User: What surface does this minibinder cover on its target, a PLAT domain-containing protein from Nocardioides?

Target: MHTITKAIASGATSLTLVALPAGSALAHTDDGGGGTSNGSTIIKIAKHGLLSKSRNIAWIKVKVTCSPDVTDARLEGTLAQVTHGNAQENTGVLAAYNAFECNGNEEWVYLPVRRPTGGFHWVKGAARVFDFVFATEDPANGWTYDHASGRTIYLRR

Starting binder: NELYKFLDPDEKKKLKRYIKAVEELAEFLKDNGIDKKIIKKTLRKYVKRLAKNEKIKKILYDFVKSQ

Co-folded model of the target and the binder:
Amino acid sequence: MHTITKAIASGATSLTLVALPAGSALAHTDDGGGGTSNGSTIIKIAKHGLLSKSRNIAWIKVKVTCSPDVTDARLEGTLAQVTHGNAQENTGVLAAYNAFECNGNEEWVYLPVRRPTGGFHWVKGAARVFDFVFATEDPANGWTYDHASGRTIYLRR
Amino acid sequence: NELYKFLDPDEKKKLKRYIKAVEELAEFLKDNGIDKKIIKKTLRKYVKRLAKNEKIKKILYDFVKSQ
């Protein structure tokens, strides 16, 4: 059973926006399951995420490593939120190769998740993130996939 | 579900991942007291976006009915 725990938002974090095509859950054709063969991985999902001024976009802060052998990379993740008895979810995609510095170092990236069409604006406070996939391609292994456990995060401005 | 036996091993791995994701969303919504009708609508919308394989999609829709 996954239990949702409320937590208190902490201080502000600076964010560099990387704009990518929004709203699509279209992954590459096969996630294969399991970790990556090239050592690229999701290290953690930060406890706090950010809201755009309009609240149309939430940014999930994700720490990854990306191997120097990687020639293409894609990060997907899903955000769900509940407010006033309503619920919604959407999936964000970070698919531009220049969104990742693949040099083997740990780096924070921001996954943008747009609110669904017709949905409520994202709100400050608790949300659930889940179904994270970090897909990387290298010449030796082709596409390989890493996954992360879901967690409760706290959205703030 | 009869369609499960027609899935190849890679499709079965995808199905297992997708069931886990649907369960996590369902548990989140239930834990937050969301009305059952809204839960099923939300899960169906998620499944439609999640699965492009028609066999997997049909299996997941049946799974959603049981939630």

Model: It covers mainly a set of strands, where the target's nonpolar A80, V82 and F130 sit among charged residues such as E89, R128 and D131. The binder meets them with its second and third helices and the loop between. Every structure and binding effect here is a computer prediction, with nothing measured. Each step is compared with the template, the best design so far.

User: What happens with the binder replacements D10E and I34F?

Model: The pair is computed to be favorable and becomes the template. E10, in helix 2, hydrogen bonds to the target's Y145, whereas D10 has no steady partner. In the loop, I34 touches the target's V82 and G85, while the larger F34 spreads over V82, N86, Q88 and E89. The binder shifts, its R17 gaining contact with the target's V133 and its R49 losing a salt bridge to E89. Extra reach may help at either position.

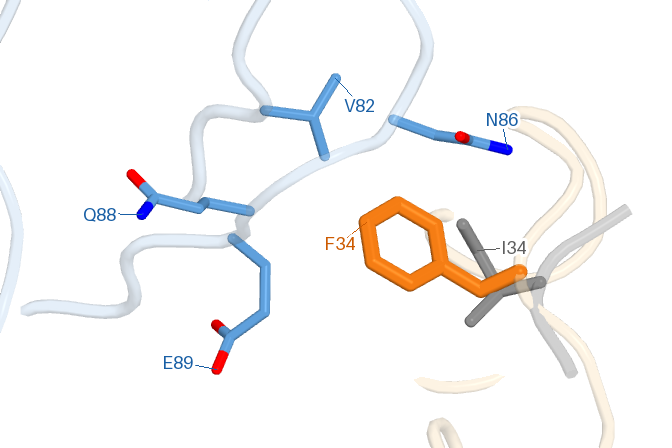
I34F by target V82, N86, Q88 and E89, with the old side chain gray, the new one orange and target residues blue. The close-ups each come from a single predicted structure, whose polar contacts are dashed; some don't hold up in repeat predictions, and the text doesn't count them.

User: What about R17L with Y46W?

Model: This variant is expected to be a much weaker binder, and it has no reliable placement on the target. In the template, R17 on helix 2 forms salt bridges with the target's E76 and D131, which leucine cannot do. Y46 on helix 3 hydrogen bonds to the target's T78 and rests against T91, V93 and F130, where tryptophan may be too bulky. Either replacement could be responsible.

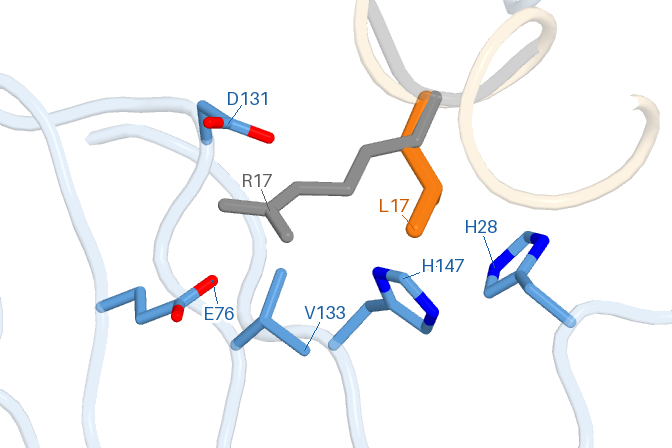
R17L overlaid on the template's pose, near target E76, D131 and V133.

User: And E23I with L25S?

Model: Together they are computed to be strongly unfavorable, leaving the binding position uncertain. Both lie in helix 2. E23 has no lasting target contact, but L25 lies against the target's F130. Small, polar serine would give up that nonpolar packing, making it the likelier cause.

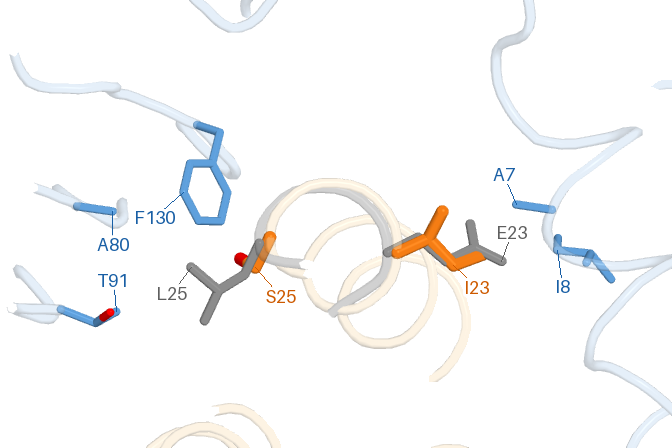
L25S and E23I overlaid on the template's pose, with target A80, T91 and F130.

User: How do F34Y and R49E fare?

Model: A far weaker binder is expected, with no convincing pose. Tyrosine adds a hydroxyl to the loop ring that sits against the target's V82 and E89. R49, in helix 3, donates a hydrogen bond to the backbone of the target's T91. Glutamate cannot do that, and it adds negative charge facing a site that already has acidic residues.

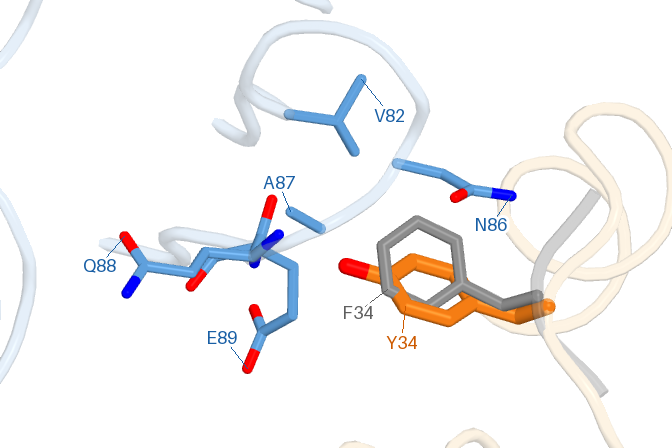
F34Y overlaid on the template's pose, beside target V82, N86, Q88 and E89.

User: What does R49M do alone?

Model: It is computed to be highly unfavorable, and the binder again lacks a dependable pose. Methionine keeps much of arginine's length but loses the charge and the hydrogen bond to the target's T91. This suggests that position 49 needs its charged tip, whose loss might also explain the previous step.

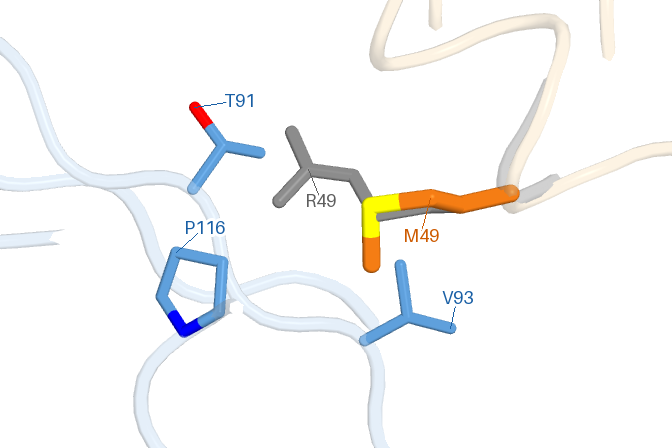
R49M overlaid on the template's pose, near target T91, V93 and P116.

User: What comes of E24Y and E27V?

Model: The result is expected to be a much weaker binder. In helix 2, E24 lies against the target's F130, whereas Y24 meets Y97 in a different binding arrangement. Position 27 holds no steady contact before or after. Removing two charges for more hydrophobic side chains may encourage that rearrangement.

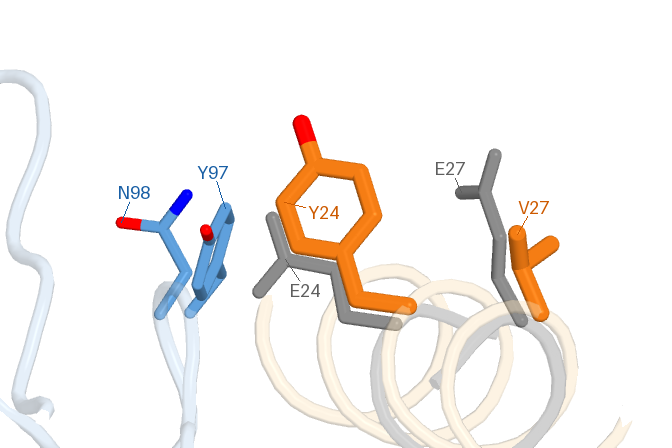
E24Y and E27V near target Y97 and N98, with the old binder overlaid on the new pose.

User: And K14L with I38R?

Model: This pair is computed to be strongly favorable and is carried forward as the template. Neither K14 nor L14 holds a steady target contact. In helix 3, I38 has none either, but R38 reaches the backbone of the target's N86 with a hydrogen bond. As the pose shifts, the binder's R49 gains the target's P116, while L29 leaves E89 and F34 leaves Q88. The new bond is a plausible cause, though leucine could also stabilize helix 2.

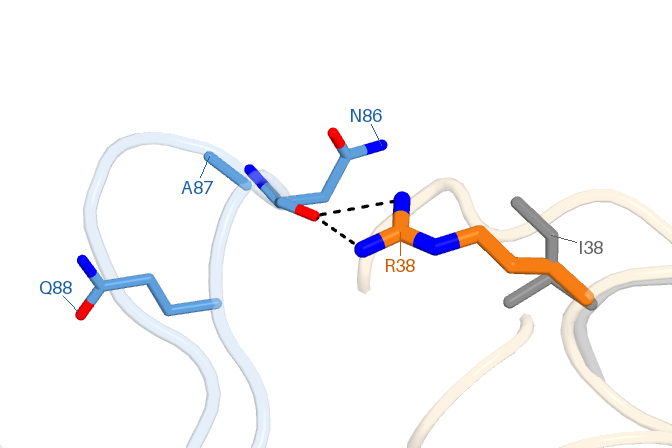
I38R beside target N86, A87 and Q88.

User: What about A21N with R49L?

Model: The variant is expected to be a far weaker binder, and its placement is unresolved. A21, in helix 2, sits against the target's D131, where asparagine needs more room. Leucine at 49 removes the arginine that touches the target's P116 and, like methionine, offers no charged tip. This step cannot separate the two effects.

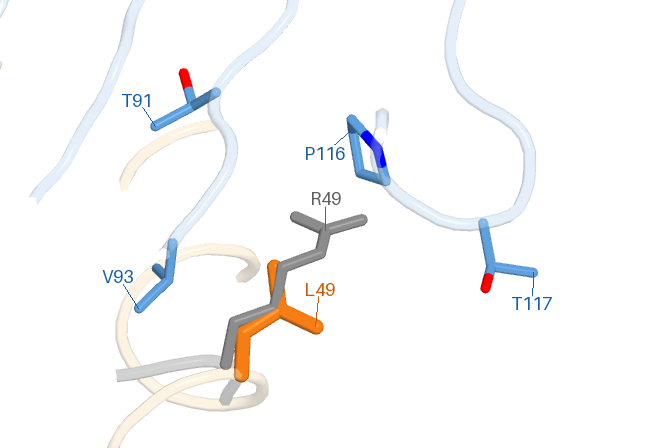
R49L overlaid on the template's pose, near target T91, V93 and P116.

User: How does A21I do?

Model: It is computed to be very unfavorable, with no trustworthy pose. Isoleucine is nonpolar like alanine, but its branched side chain probably does not fit where helix 2 approaches the target's D131.

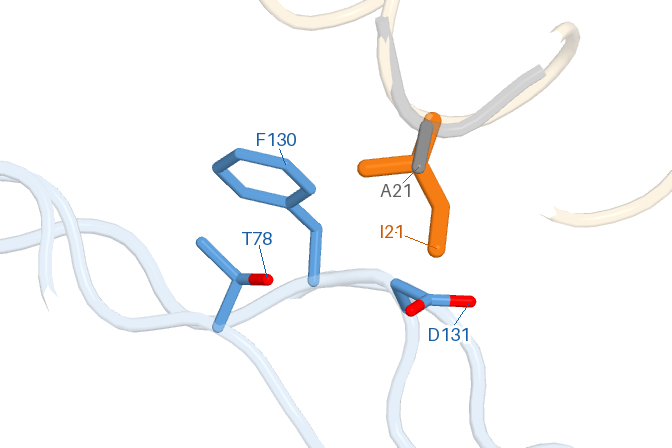
A21I overlaid on the template's pose, by target T78, F130 and D131.

User: And A21N by itself?

Model: This too is expected to be a much weaker binder that finds no clear position, so A21N is damaging even without R49L. Asparagine could in principle hydrogen bond to the target's D131. Since polar and nonpolar replacements both lose, size is the likely problem.

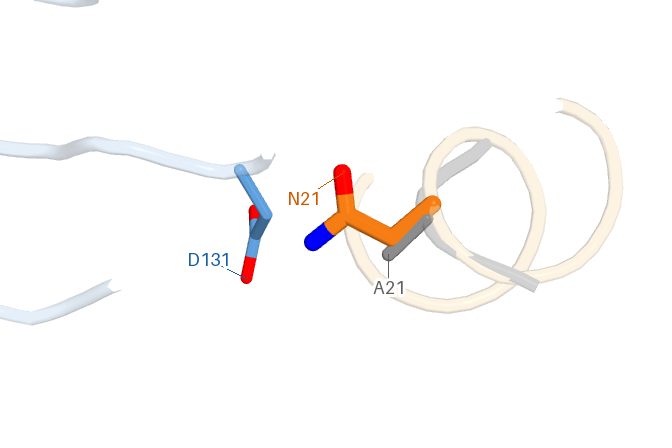
A21N overlaid on the template's pose, next to target D131.

User: What happens with L29P and Y46F?

Model: The combination is computed to be strongly unfavorable, and no reliable complex emerges. L29 only grazes the target's V82, but proline there may disrupt helix 2. Phenylalanine keeps the ring at 46 while dropping the hydroxyl that bonds to the target's T78. With proline present, the value of that hydroxyl remains unknown.

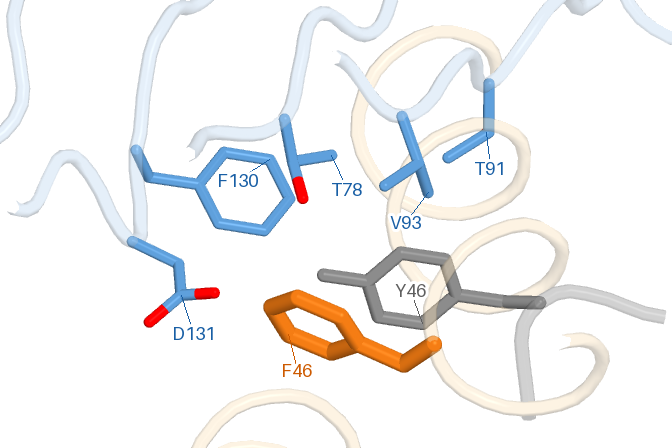
Y46F overlaid on the template's pose, among target T78, T91, V93 and F130.

User: What does R38S do?

Model: It yields what is expected to be a far weaker binder. Serine keeps no steady contact, so the hydrogen bond to the target's N86 disappears. The binder shifts and loses a second bond to N86, from its G33 backbone, although F34 picks up the target's A87. Arginine's reach appears to secure this edge of the interface.

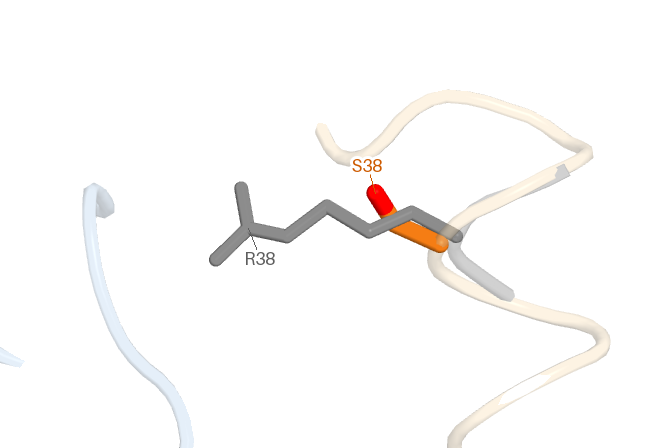
R38S with the old binder overlaid on the new pose and no target residue close enough to be drawn.

User: How about R17K?

Model: It is computed to be highly unfavorable, despite keeping the charge. R17 bridges the target's E76 and D131 and leans on V133. In a shifted pose, K17 retains only the salt bridge to D131. Arginine's broad, flat tip can probably span both acids in a way that lysine's single amino group cannot.

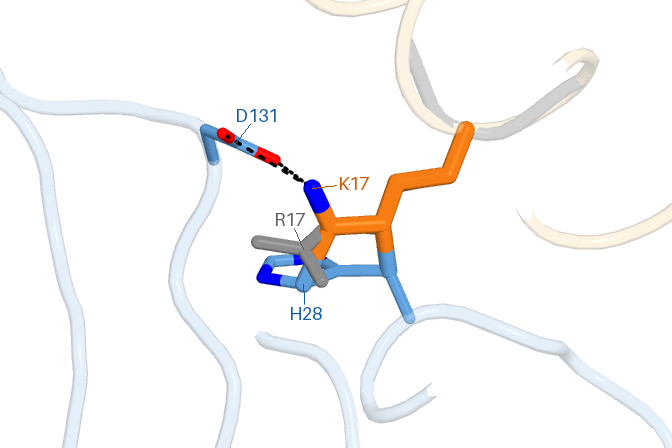
R17K near target H28 and D131, with the old binder overlaid on the new pose.

User: And K13Y?

Model: This variant is expected to be a stronger binder and becomes the template. K13, in helix 2, has no consistent partner. With a shift in pose, Y13 lies against the target's Y145 and H147 and hydrogen bonds to H147. A ring bearing a hydroxyl seems well matched to these two polar aromatic residues.

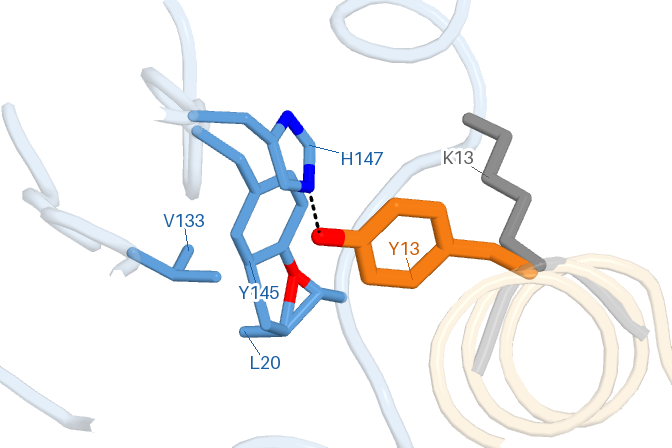
K13Y by target V133, Y145 and H147, with the old binder overlaid on the new pose.

User: What comes of F28E with N53D?

Model: They are computed to be very unfavorable, and the pose becomes uncertain. F28, in helix 2, covers the target's A80, Q81, V82 and R128, while N53 sits in a loop without steady target contact. Glutamate might pair with R128, but it replaces a broad ring with a charge over a partly nonpolar patch, making it the likelier cause.

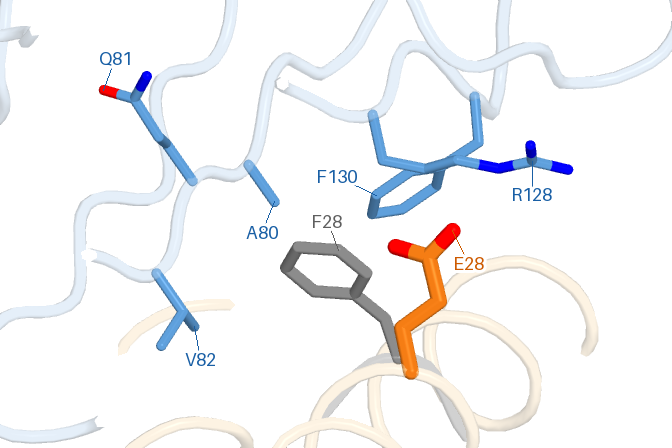
F28E overlaid on the template's pose, near target A80, Q81, V82 and R128.

User: What about L25Y and Y46N?

Model: A much weaker binder is expected. Y25 keeps leucine's contact with the target's F130, adds A80 and T91, and hydrogen bonds to E89 and T91. The binder's K45 also gains a salt bridge to E89. However, N46 only brushes E89 and T91, giving up tyrosine's bond to T78 and its packing on V93 and F130. That loss may outweigh the gains, or Y25 may carry a cost of its own.

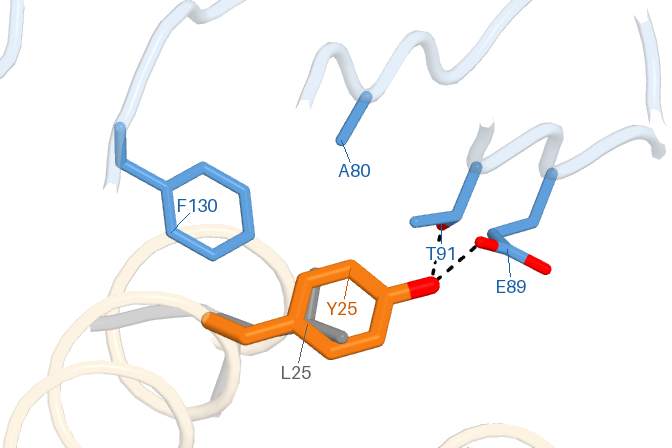
L25Y among target A80, E89, T91 and F130.

User: And P9A with R17H?

Model: The pair is computed to be strongly unfavorable. Position 9, in helix 2, has no steady target contact either way. Shorter and usually neutral, H17 loses both salt bridges and meets the target's H147 instead. The pose shifts, with the binder's Y13 no longer packing against H147 and its Y46 leaving F130. Given the lysine result, losing arginine is the likely cause.

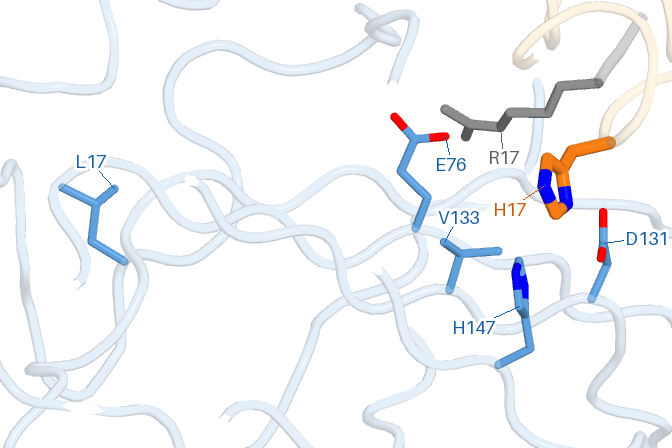
R17H with target E76, D131, V133 and H147.

User: Which design comes out best, and what does this target want?

Model: The best carries D10E, K13Y, K14L, I34F and I38R. It has a confidently modelled interface and is expected to be a much stronger binder than the start.

Final binder: NELYKFLDPEEKYLLKRYIKAVEELAEFLKDNGFDKKRIKKTLRKYVKRLAKNEKIKKILYDFVKSQ

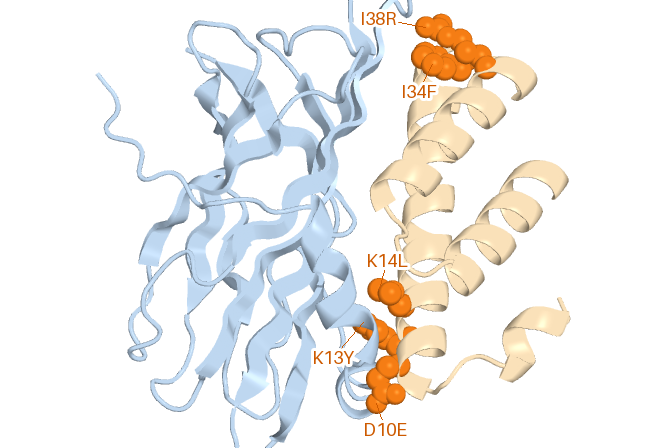
The final complex, with the target pale blue, the binder pale orange and side chains that differ from the start as orange spheres.

The predictions favor three binder arginines: R17 spanning the target's E76 and D131, R38 reaching N86, and R49 at T91 and P116. They also favor tyrosine at 13, against the target's Y145 and H147, and small alanine at 21, beside D131. Single replacements support each of these choices.

The remaining evidence comes from paired replacements and is less certain. It favors keeping the binder's E24 and L25 on the target's F130, F28 over A80 and V82, F34 by V82 and E89, and Y46 at T78 and V93. The predictions argue against swapping out the arginines, even for lysine at 17, enlarging position 21, putting proline at 29, or trading the rings at 28 and 46 for smaller polar side chains.